# Antibody Fv recognition of a DUF1488 family protein

The target was a DUF1488 family protein: MRIREDKYWEWADAGLHSRSHDEVLSDGTSIDVQVRLSRTGATQLFLGVYARHGKALLEEYYPTRPSESMSRALVWGVDRARAMVAELQPEEPLALLRRA

The starting Fv, numbered sequentially along each chain, was: VH: EVQLVQSGAEVKKPGESLKISCKGSGYTFTSSSVGWVRQMPGKGLEWMGLIFPWINLTEYSPSFQGQVTISADKSITTAYLQWSSLKASDTAMYYCARTENWETSYYASWGQGTLVTVSS VL: DIVMTQTPLSSPVTLGQPASISCRSSQSLVDSAGKTYLSWLQQRPGQPPRLLIYEGSNRFSGVPDRFSGSGAGTDFTLKISRVEAEDVGVYYCMQSKTDISTFGGGTKVEIK

Predicted complex (target, then binder):
Amino acid sequence: MRIREDKYWEWADAGLHSRSHDEVLSDGTSIDVQVRLSRTGATQLFLGVYARHGKALLEEYYPTRPSESMSRALVWGVDRARAMVAELQPEEPLALLRRA
Amino acid sequence: EVQLVQSGAEVKKPGESLKISCKGSGYTFTSSSVGWVRQMPGKGLEWMGLIFPWINLTEYSPSFQGQVTISADKSITTAYLQWSSLKASDTAMYYCARTENWETSYYASWGQGTLVTVSS
Amino acid sequence: DIVMTQTPLSSPVTLGQPASISCRSSQSLVDSAGKTYLSWLQQRPGQPPRLLIYEGSNRFSGVPDRFSGSGAGTDFTLKISRVEAEDVGVYYCMQSKTDISTFGGGTKVEIK
């Protein structure tokens, strides 16, 4: 289970509906990308990258994504999260992580 | 060179199923979306929907929601358009097109078209 | 859905003379950052569509400079400064601002 940090709780809003993409990589790293419309109609985006034991490696909250449809914002967020996985753990071979 | 090569013309009867294909090459397939466009004989262009292949995200025009299925196979860089039960009114030319990348929303490259004829 | 209204339906022109095609959207196609979600396509007889203009005014690679796009908000124009025989075909505007794209009805350009 993911251990949420401060940016997730800044994002969280029980009154708004979001679309999400959830992905678990071969090494157990997980990606959570969520988009929604704010109450004023702005596209909002959250992305998080979590280690296999749930520790947050990265969380970003974008309260406004001007100019982006929700679908394009969601794709952008997934692209960014996948890119950040490479930067956060570039030296760890996937095979070694799976042996644990 | 970017290419979108579509499957060949089809002659079908009402009630039959059909899956047509659009194979992309010369670009990173997962870095853009693929849209589908219908053109009925003598008529204009109608946007049917699109797919973002790397996350399998689809969007459909309300006119086509539930009428067709858009899908992709990333391993062979191919997008698909599928009917479970064709109608005579499905007779048309079908084009696939790709965006320049996922950040853009204009269709930079187009397939040659697949003519689908549905008649008794 | 954003409705795209294209005029005229048909534009017969004399070779070497200009042509002007109008496209109007039911909602603004320009976002707060100034990006325009309007494209112009050309479909020559018997051919697939091809992109001419993207983001309102940018010519796509390989498109002759006699084609120009202009406009803002809800009103857009495609101009052909000097029509050539190869410009015969149907021209479409397309909006892609929302998740649901829509085309205009098309304008047929032909030589009279």

All structures and binding effects described here were computed, and experiments might show something different.

## CDR-H2 and CDR-L3 at the target helix

The first candidate carried H:F52S in CDR-H2 and was predicted to bind far worse than the starting design, which remained the baseline. H:F52 had rested against S71, R72 and V75 on a target helix (H: and L: mark the binder's heavy and light chains, while target residues have no prefix). The variant could not be placed reliably on the target. Serine was probably too small to cover the same surface as the ring.

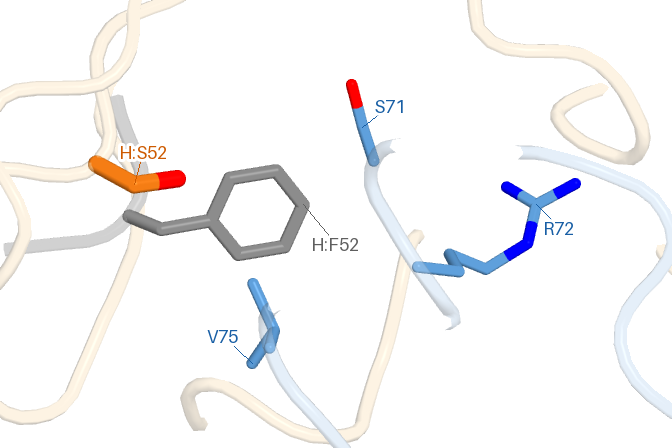
H:F52S is shown beside S71, R72 and V75, with the old side chain gray, the new one orange and the target residues blue. Only one of the repeated predictions is pictured each time, with dashes for its possible hydrogen bonds; a bond that most other predictions lack is treated as absent in the text.

L:D99H, in CDR-L3, was expected to reduce affinity sharply and was dropped. The aspartate had formed a salt bridge with R19 on a target strand and hydrogen bonds with S69 and S71, including the S71 backbone. No dependable complex emerged with histidine, which is bulkier and lacks the negative charge that seemed to suit this polar site.

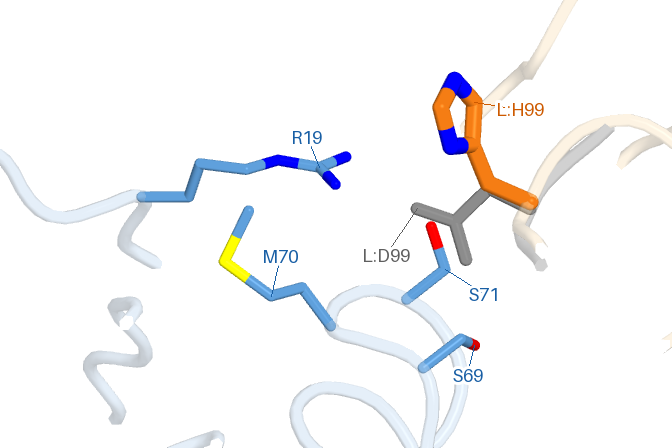
L:D99H is laid onto the earlier design's pose, near R19, S69, M70 and S71.

Together, H:S31R and H:F52Y were predicted to strengthen binding, and this candidate became the baseline. Neither serine nor arginine at the CDR-H1 position touched the target consistently. The tyrosine preserved the aromatic ring, although its steady packing narrowed to V75. Elsewhere, H:W54 gained a hydrogen bond to D79 and L:S32 gained one to S67. In exchange, H:W54 stopped packing against R82, H:W102 left D79, and L:Y37 lost its bond to the S67 backbone. These mixed changes did not clearly explain the gain, and neither edit could be credited alone.

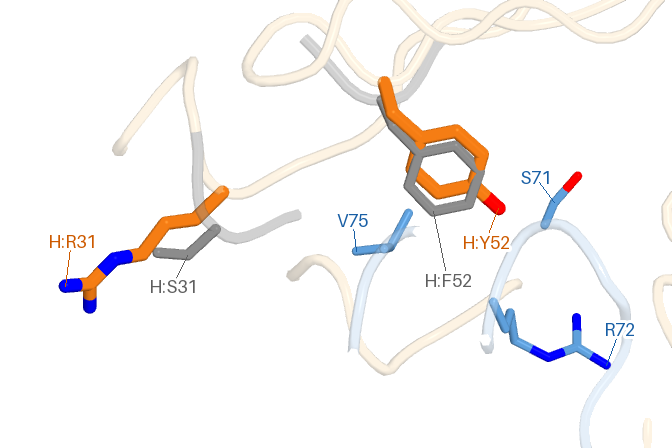
The H:F52Y and H:S31R candidate is shown with S71, R72 and V75.

## The light chain and the polar site around S67 and R19

The next candidate combined L:D31P with L:D99K and was predicted to bind much worse, so the baseline stood. L:D31 in CDR-L1 had lain against S67 in the loop preceding the target helix. L:D99 had hydrogen-bonded to S69 and S71, though in this baseline it lacked the R19 salt bridge. The variant had no trustworthy binding geometry. Lysine cannot accept hydrogen bonds as a carboxylate does and would bring positive charge near R19, while proline may have distorted CDR-L1.

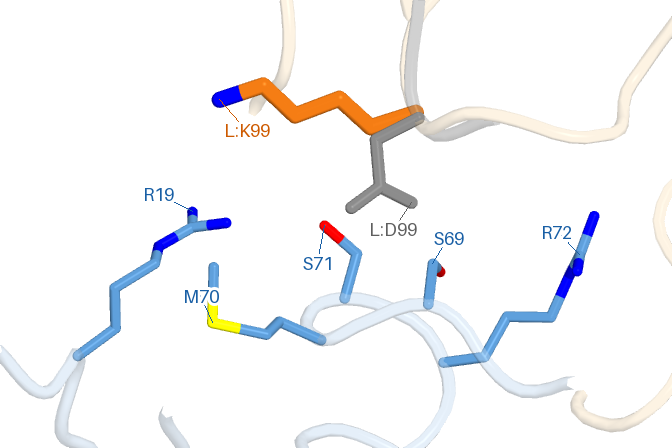
L:D99K is shown with R19 and the target stretch from S69 to R72.

Pairing L:A33T with L:K97E was predicted to be deleterious, and neither edit was kept. The threonine made a hydrogen bond to S67, which alanine had only grazed, but neighbouring L:S32 lost its own bond to that residue. In CDR-L3, the backbone hydrogen bond from L:K97 to R72 gave way to a marginal contact. H:W54 shifted its packing from V75 to R82, H:W102 regained D79, and L:Y37 recovered its bond to the S67 backbone. The cause of the decline was unclear, but a new hydrogen bond and an acid placed near an arginine did not guarantee a better prediction.

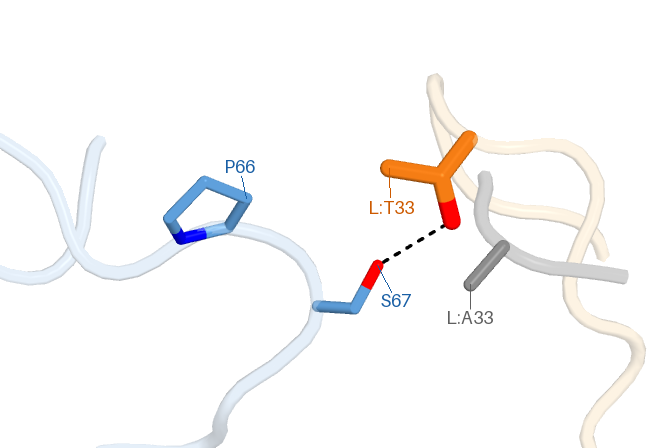
L:A33T is shown next to P66 and S67.

On its own, H:E59T in CDR-H2 was predicted to weaken binding and was set aside. The glutamate had formed a salt bridge with R19 while both packing against and hydrogen-bonding to S71. Threonine retained only the hydrogen bond. L:D99 picked up a salt bridge to R19, apparently without making up the loss, which suggested that the reach and charge of glutamate mattered here.

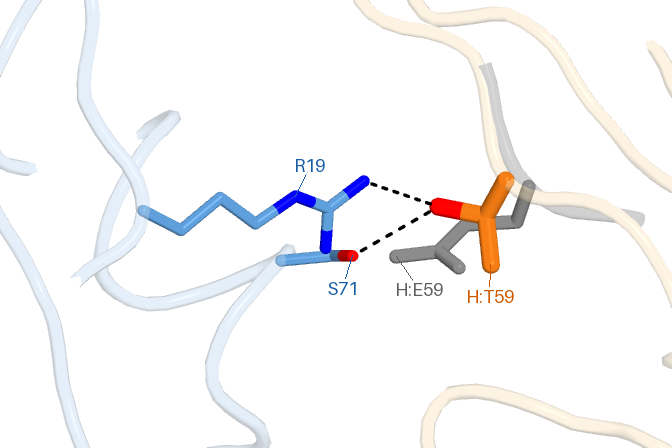
H:E59T is shown with R19 and S71.

## CDR-H1 and the flanks of the helix

H:T28D was predicted to be neutral, and the baseline was left unchanged. Neither residue at this CDR-H1 position made a lasting contact with the target, so the added charge probably had no partner to attract or repel.

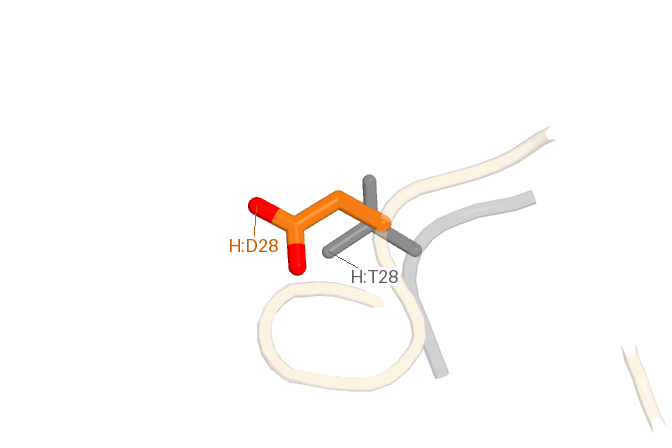
H:T28D is shown with no target residue close enough to be drawn.

A candidate bearing H:L57N and L:S96A was expected to have reduced affinity and was not carried forward. The CDR-H2 leucine had packed against S71 and L74, whereas asparagine made a hydrogen bond to R19 instead. In CDR-L3, alanine gave up the serine's faint contact with R72. Trading nonpolar packing for a polar bond that must compete with water was a plausible cost, although the two edits were not tested separately.

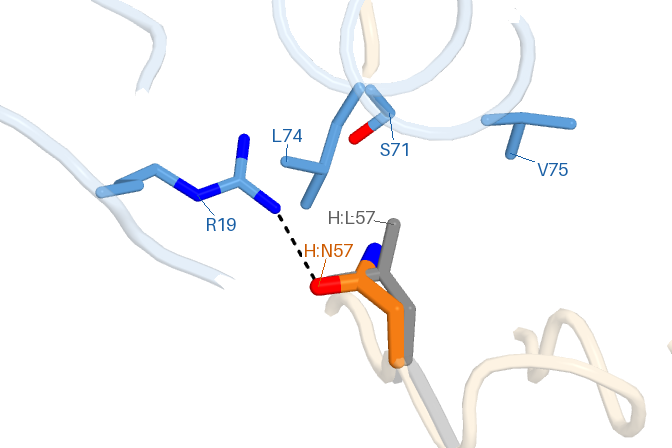
H:L57N is shown among R19, S71, L74 and V75.

For L:S96D with L:T98A, predicted binding stayed about the same, and the baseline was retained. L:D96 formed a hydrogen bond to R72 through its backbone, while L:A98 lost the threonine's glancing contact with that arginine. Either these small changes offset each other or neither side chain contributed much.

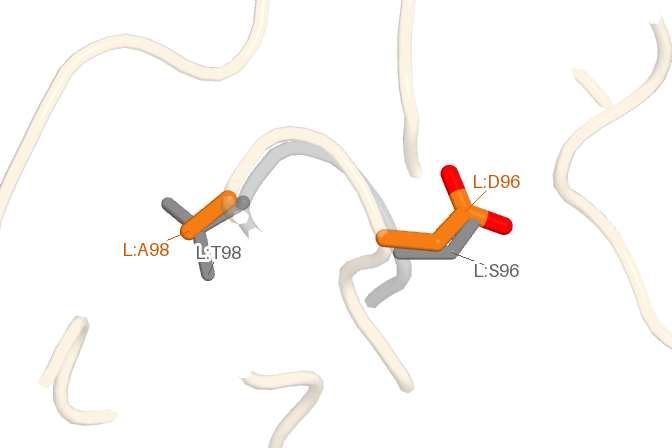
L:S96D and L:T98A are shown with no target residue near enough to appear.

## The V75 face and the start of the helix

The combination of H:W102V and L:D99L was predicted to be very harmful and was discarded. The CDR-H3 tryptophan had covered V75 and W76, and the aspartate had supplied hydrogen bonds to S69 and S71. With both replaced, the Fv found no well-defined position on the target. Valine offers much less surface than an indole, and leucine resembles aspartate in shape but has no side-chain acceptors. Either loss might have been enough.

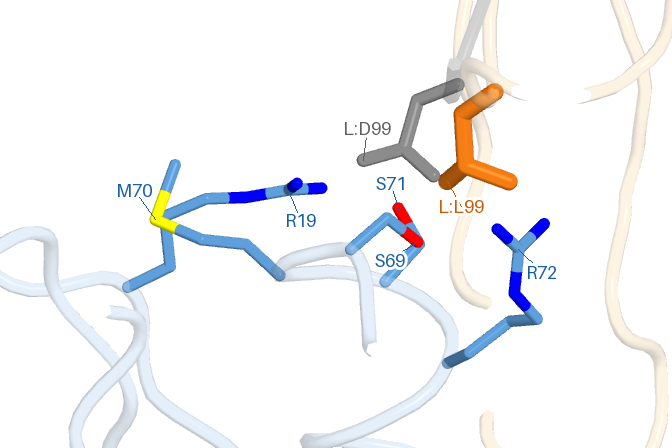
L:D99L is superimposed on the earlier design's pose, with R19 and S69 through R72.

H:W54I, in CDR-H2, was expected to enhance affinity and entered the baseline. Isoleucine kept the packing against V75 but gave up the tryptophan's hydrogen bond to D79 and its backbone bond to R82. Around it, H:Y52 gained packing against R72 and H:W102 against D79, while L:Y37 bonded to the S67 backbone and L:S32 released S67. Removing the bulky indole may have let the other loops settle more favorably, outweighing the lost hydrogen bonds.

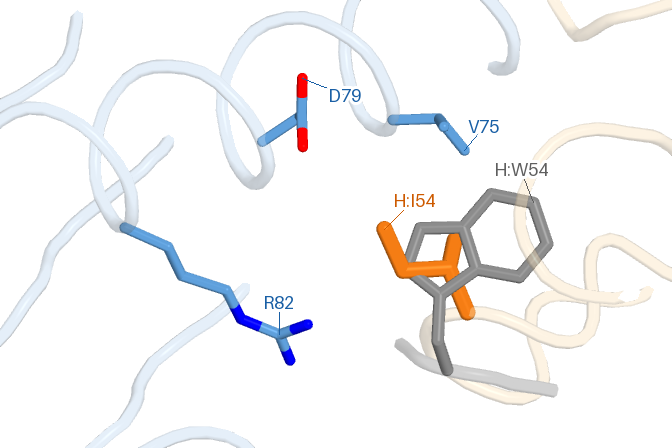
H:W54I is shown alongside V75, D79 and R82.

Against this baseline, L:D99Y was predicted to weaken binding greatly and was rejected. The aspartate had again held the R19 salt bridge along with its hydrogen bonds to S69 and S71. Tyrosine merely brushed S69, and the backbone bond from L:K97 to R72 also disappeared. A large neutral ring seemed unable to replace a compact carboxylate that served several partners at once. The location probably mattered too, since the first turn of a helix exposes backbone NH groups that favor a nearby acid.

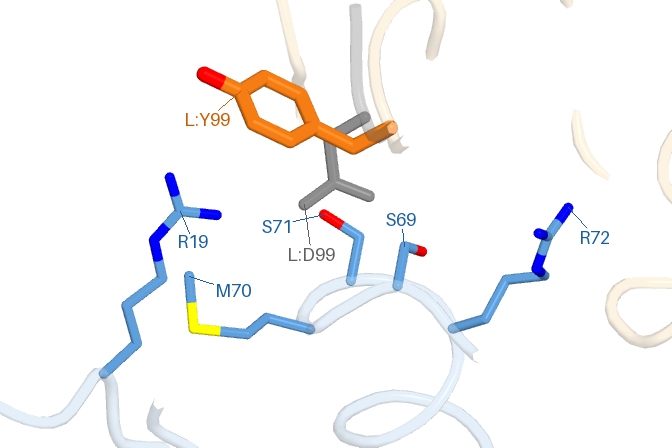
L:D99Y is shown with R19, S69, M70, S71 and R72.

With H:Y52N, the Fv was predicted to bind far worse, so tyrosine stayed. Its ring had spanned S71, R72 and V75, whereas asparagine reached only V75, and nearby H:I54 lost its own contact with that valine. As with the earlier serine, a small polar residue appeared to leave too much of the helix uncovered.

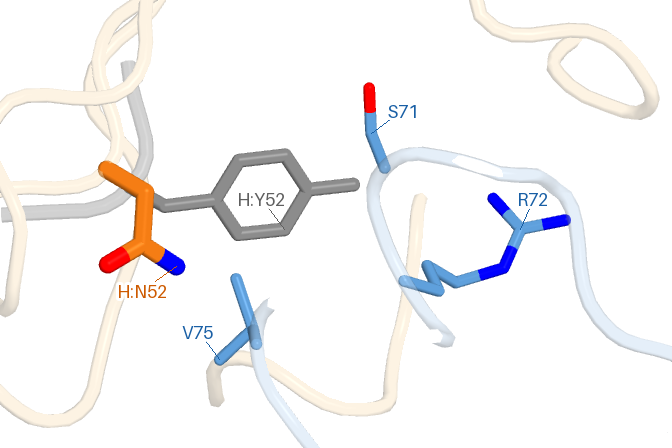
H:Y52N is shown facing S71, R72 and V75.

Introducing H:I54F together with L:T98G was predicted to be beneficial, and both edits passed into the baseline. Where isoleucine had touched V75, phenylalanine lay farther along the helix against V78, D79 and R82. Glycine, like the threonine before it, only skimmed S69 and R72, and L:K97 lost its backbone bond to R72. The broader packing offered a possible explanation, with a phenyl ring reaching farther than isoleucine while taking less room than tryptophan. Added flexibility in CDR-L3 could also have contributed, and neither edit was tested alone.

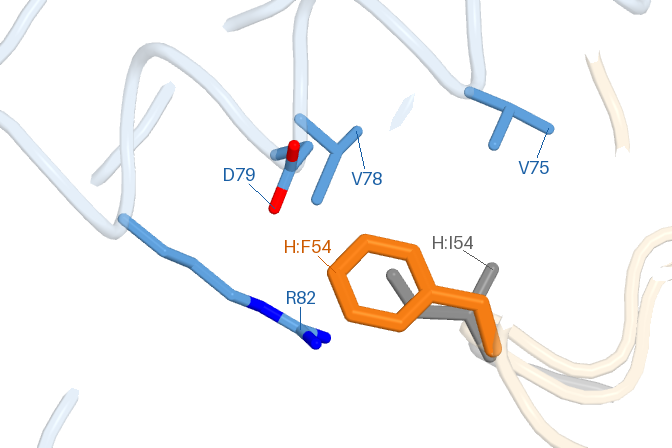
H:I54F is shown with V75, V78, D79 and R82.

## CDR-L1 and its neighbours at the loop-helix junction

A large drop in affinity was expected for L:D31H with L:D99Y, and the baseline was kept. L:D31 had packed against S67 and hydrogen-bonded to it, but histidine scarcely reached it. L:Y99 once more replaced the aspartate's network at R19, S69 and S71 with a slight touch on S69. L:Y37 also lost its bond to the S67 backbone, while H:I55 gained packing against L74. Because L:D99Y alone had already been predicted to be very harmful, the histidine's share remained unknown.

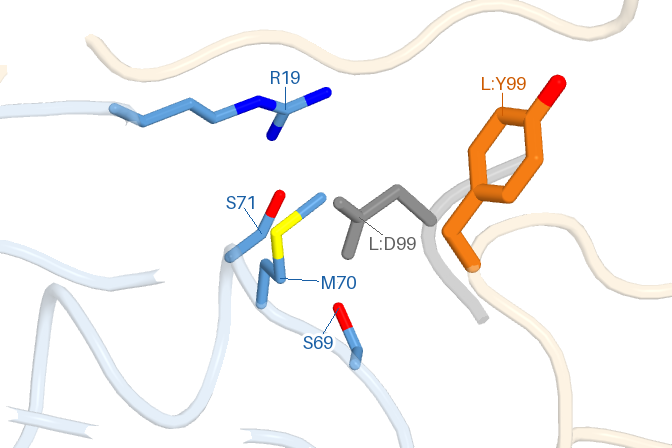
L:D99Y is shown near R19, S69, M70 and S71.

H:Y52R combined with L:Y37L was predicted to be strongly deleterious and was not adopted. H:Y52 had covered S71, R72 and V75, and L:Y37 had hydrogen-bonded to the S67 backbone. No reliable arrangement of the complex was obtained. Arginine would put a flexible positive side chain beside R72 in place of a ring, and leucine has no hydroxyl to offer the loop, so both edits could have played a part.

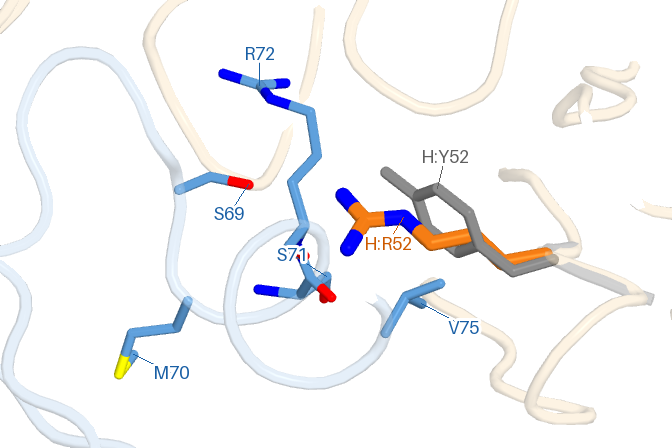
H:Y52R is laid onto the earlier design's pose, with S69 through R72 and V75.

## The interface as a whole

The best design in the series was the candidate that added H:I54F and L:T98G, and it was predicted to bind far better than the start. It differed from the start by H:S31R, H:F52Y, H:W54F and L:T98G.

Its sequence was: VH: EVQLVQSGAEVKKPGESLKISCKGSGYTFTRSSVGWVRQMPGKGLEWMGLIYPFINLTEYSPSFQGQVTISADKSITTAYLQWSSLKASDTAMYYCARTENWETSYYASWGQGTLVTVSS VL: DIVMTQTPLSSPVTLGQPASISCRSSQSLVDSAGKTYLSWLQQRPGQPPRLLIYEGSNRFSGVPDRFSGSGAGTDFTLKISRVEAEDVGVYYCMQSKGDISTFGGGTKVEIK

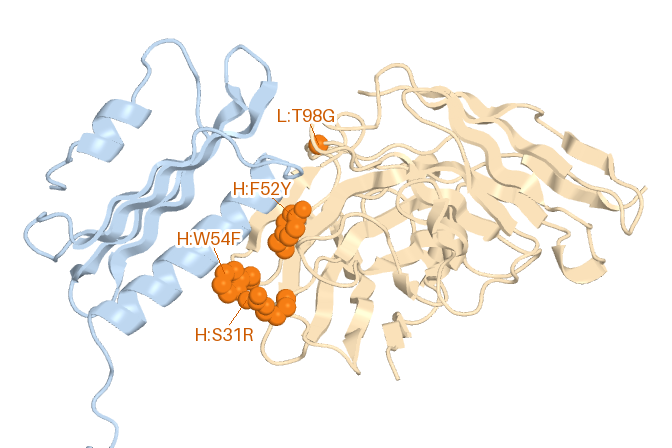
The whole final complex is shown with the target pale blue, the binder pale orange and the side chains that differ from the start as orange spheres.

This complex was modelled with confidence. H:Y52, H:F54, H:I55, H:L57 and H:W102 together covered the helix from S71 to R82, with H:I55 also reaching H21 on the strand. H:R31 now formed a salt bridge with D79, a contact it had lacked when introduced. H:E103 sat close to the like-charged E68, a possible liability that no candidate tested.

At the polar site, the predictions favored aspartate at L:99 to engage R19, S69 and S71, supported by glutamate at H:59. Along the helix, they favored an aromatic ring at H:52 and a hydrophobic residue smaller than tryptophan at H:54, where phenylalanine did best in the company of L:G98. They also supported keeping H:L57 and H:W102 against the helix and L:D31 and L:Y37 at S67, although that evidence came only from paired edits. The changes to avoid were bulky, nonpolar or positive replacements for L:D99, small polar residues and probably arginine at H:52, and a short neutral side chain at H:59.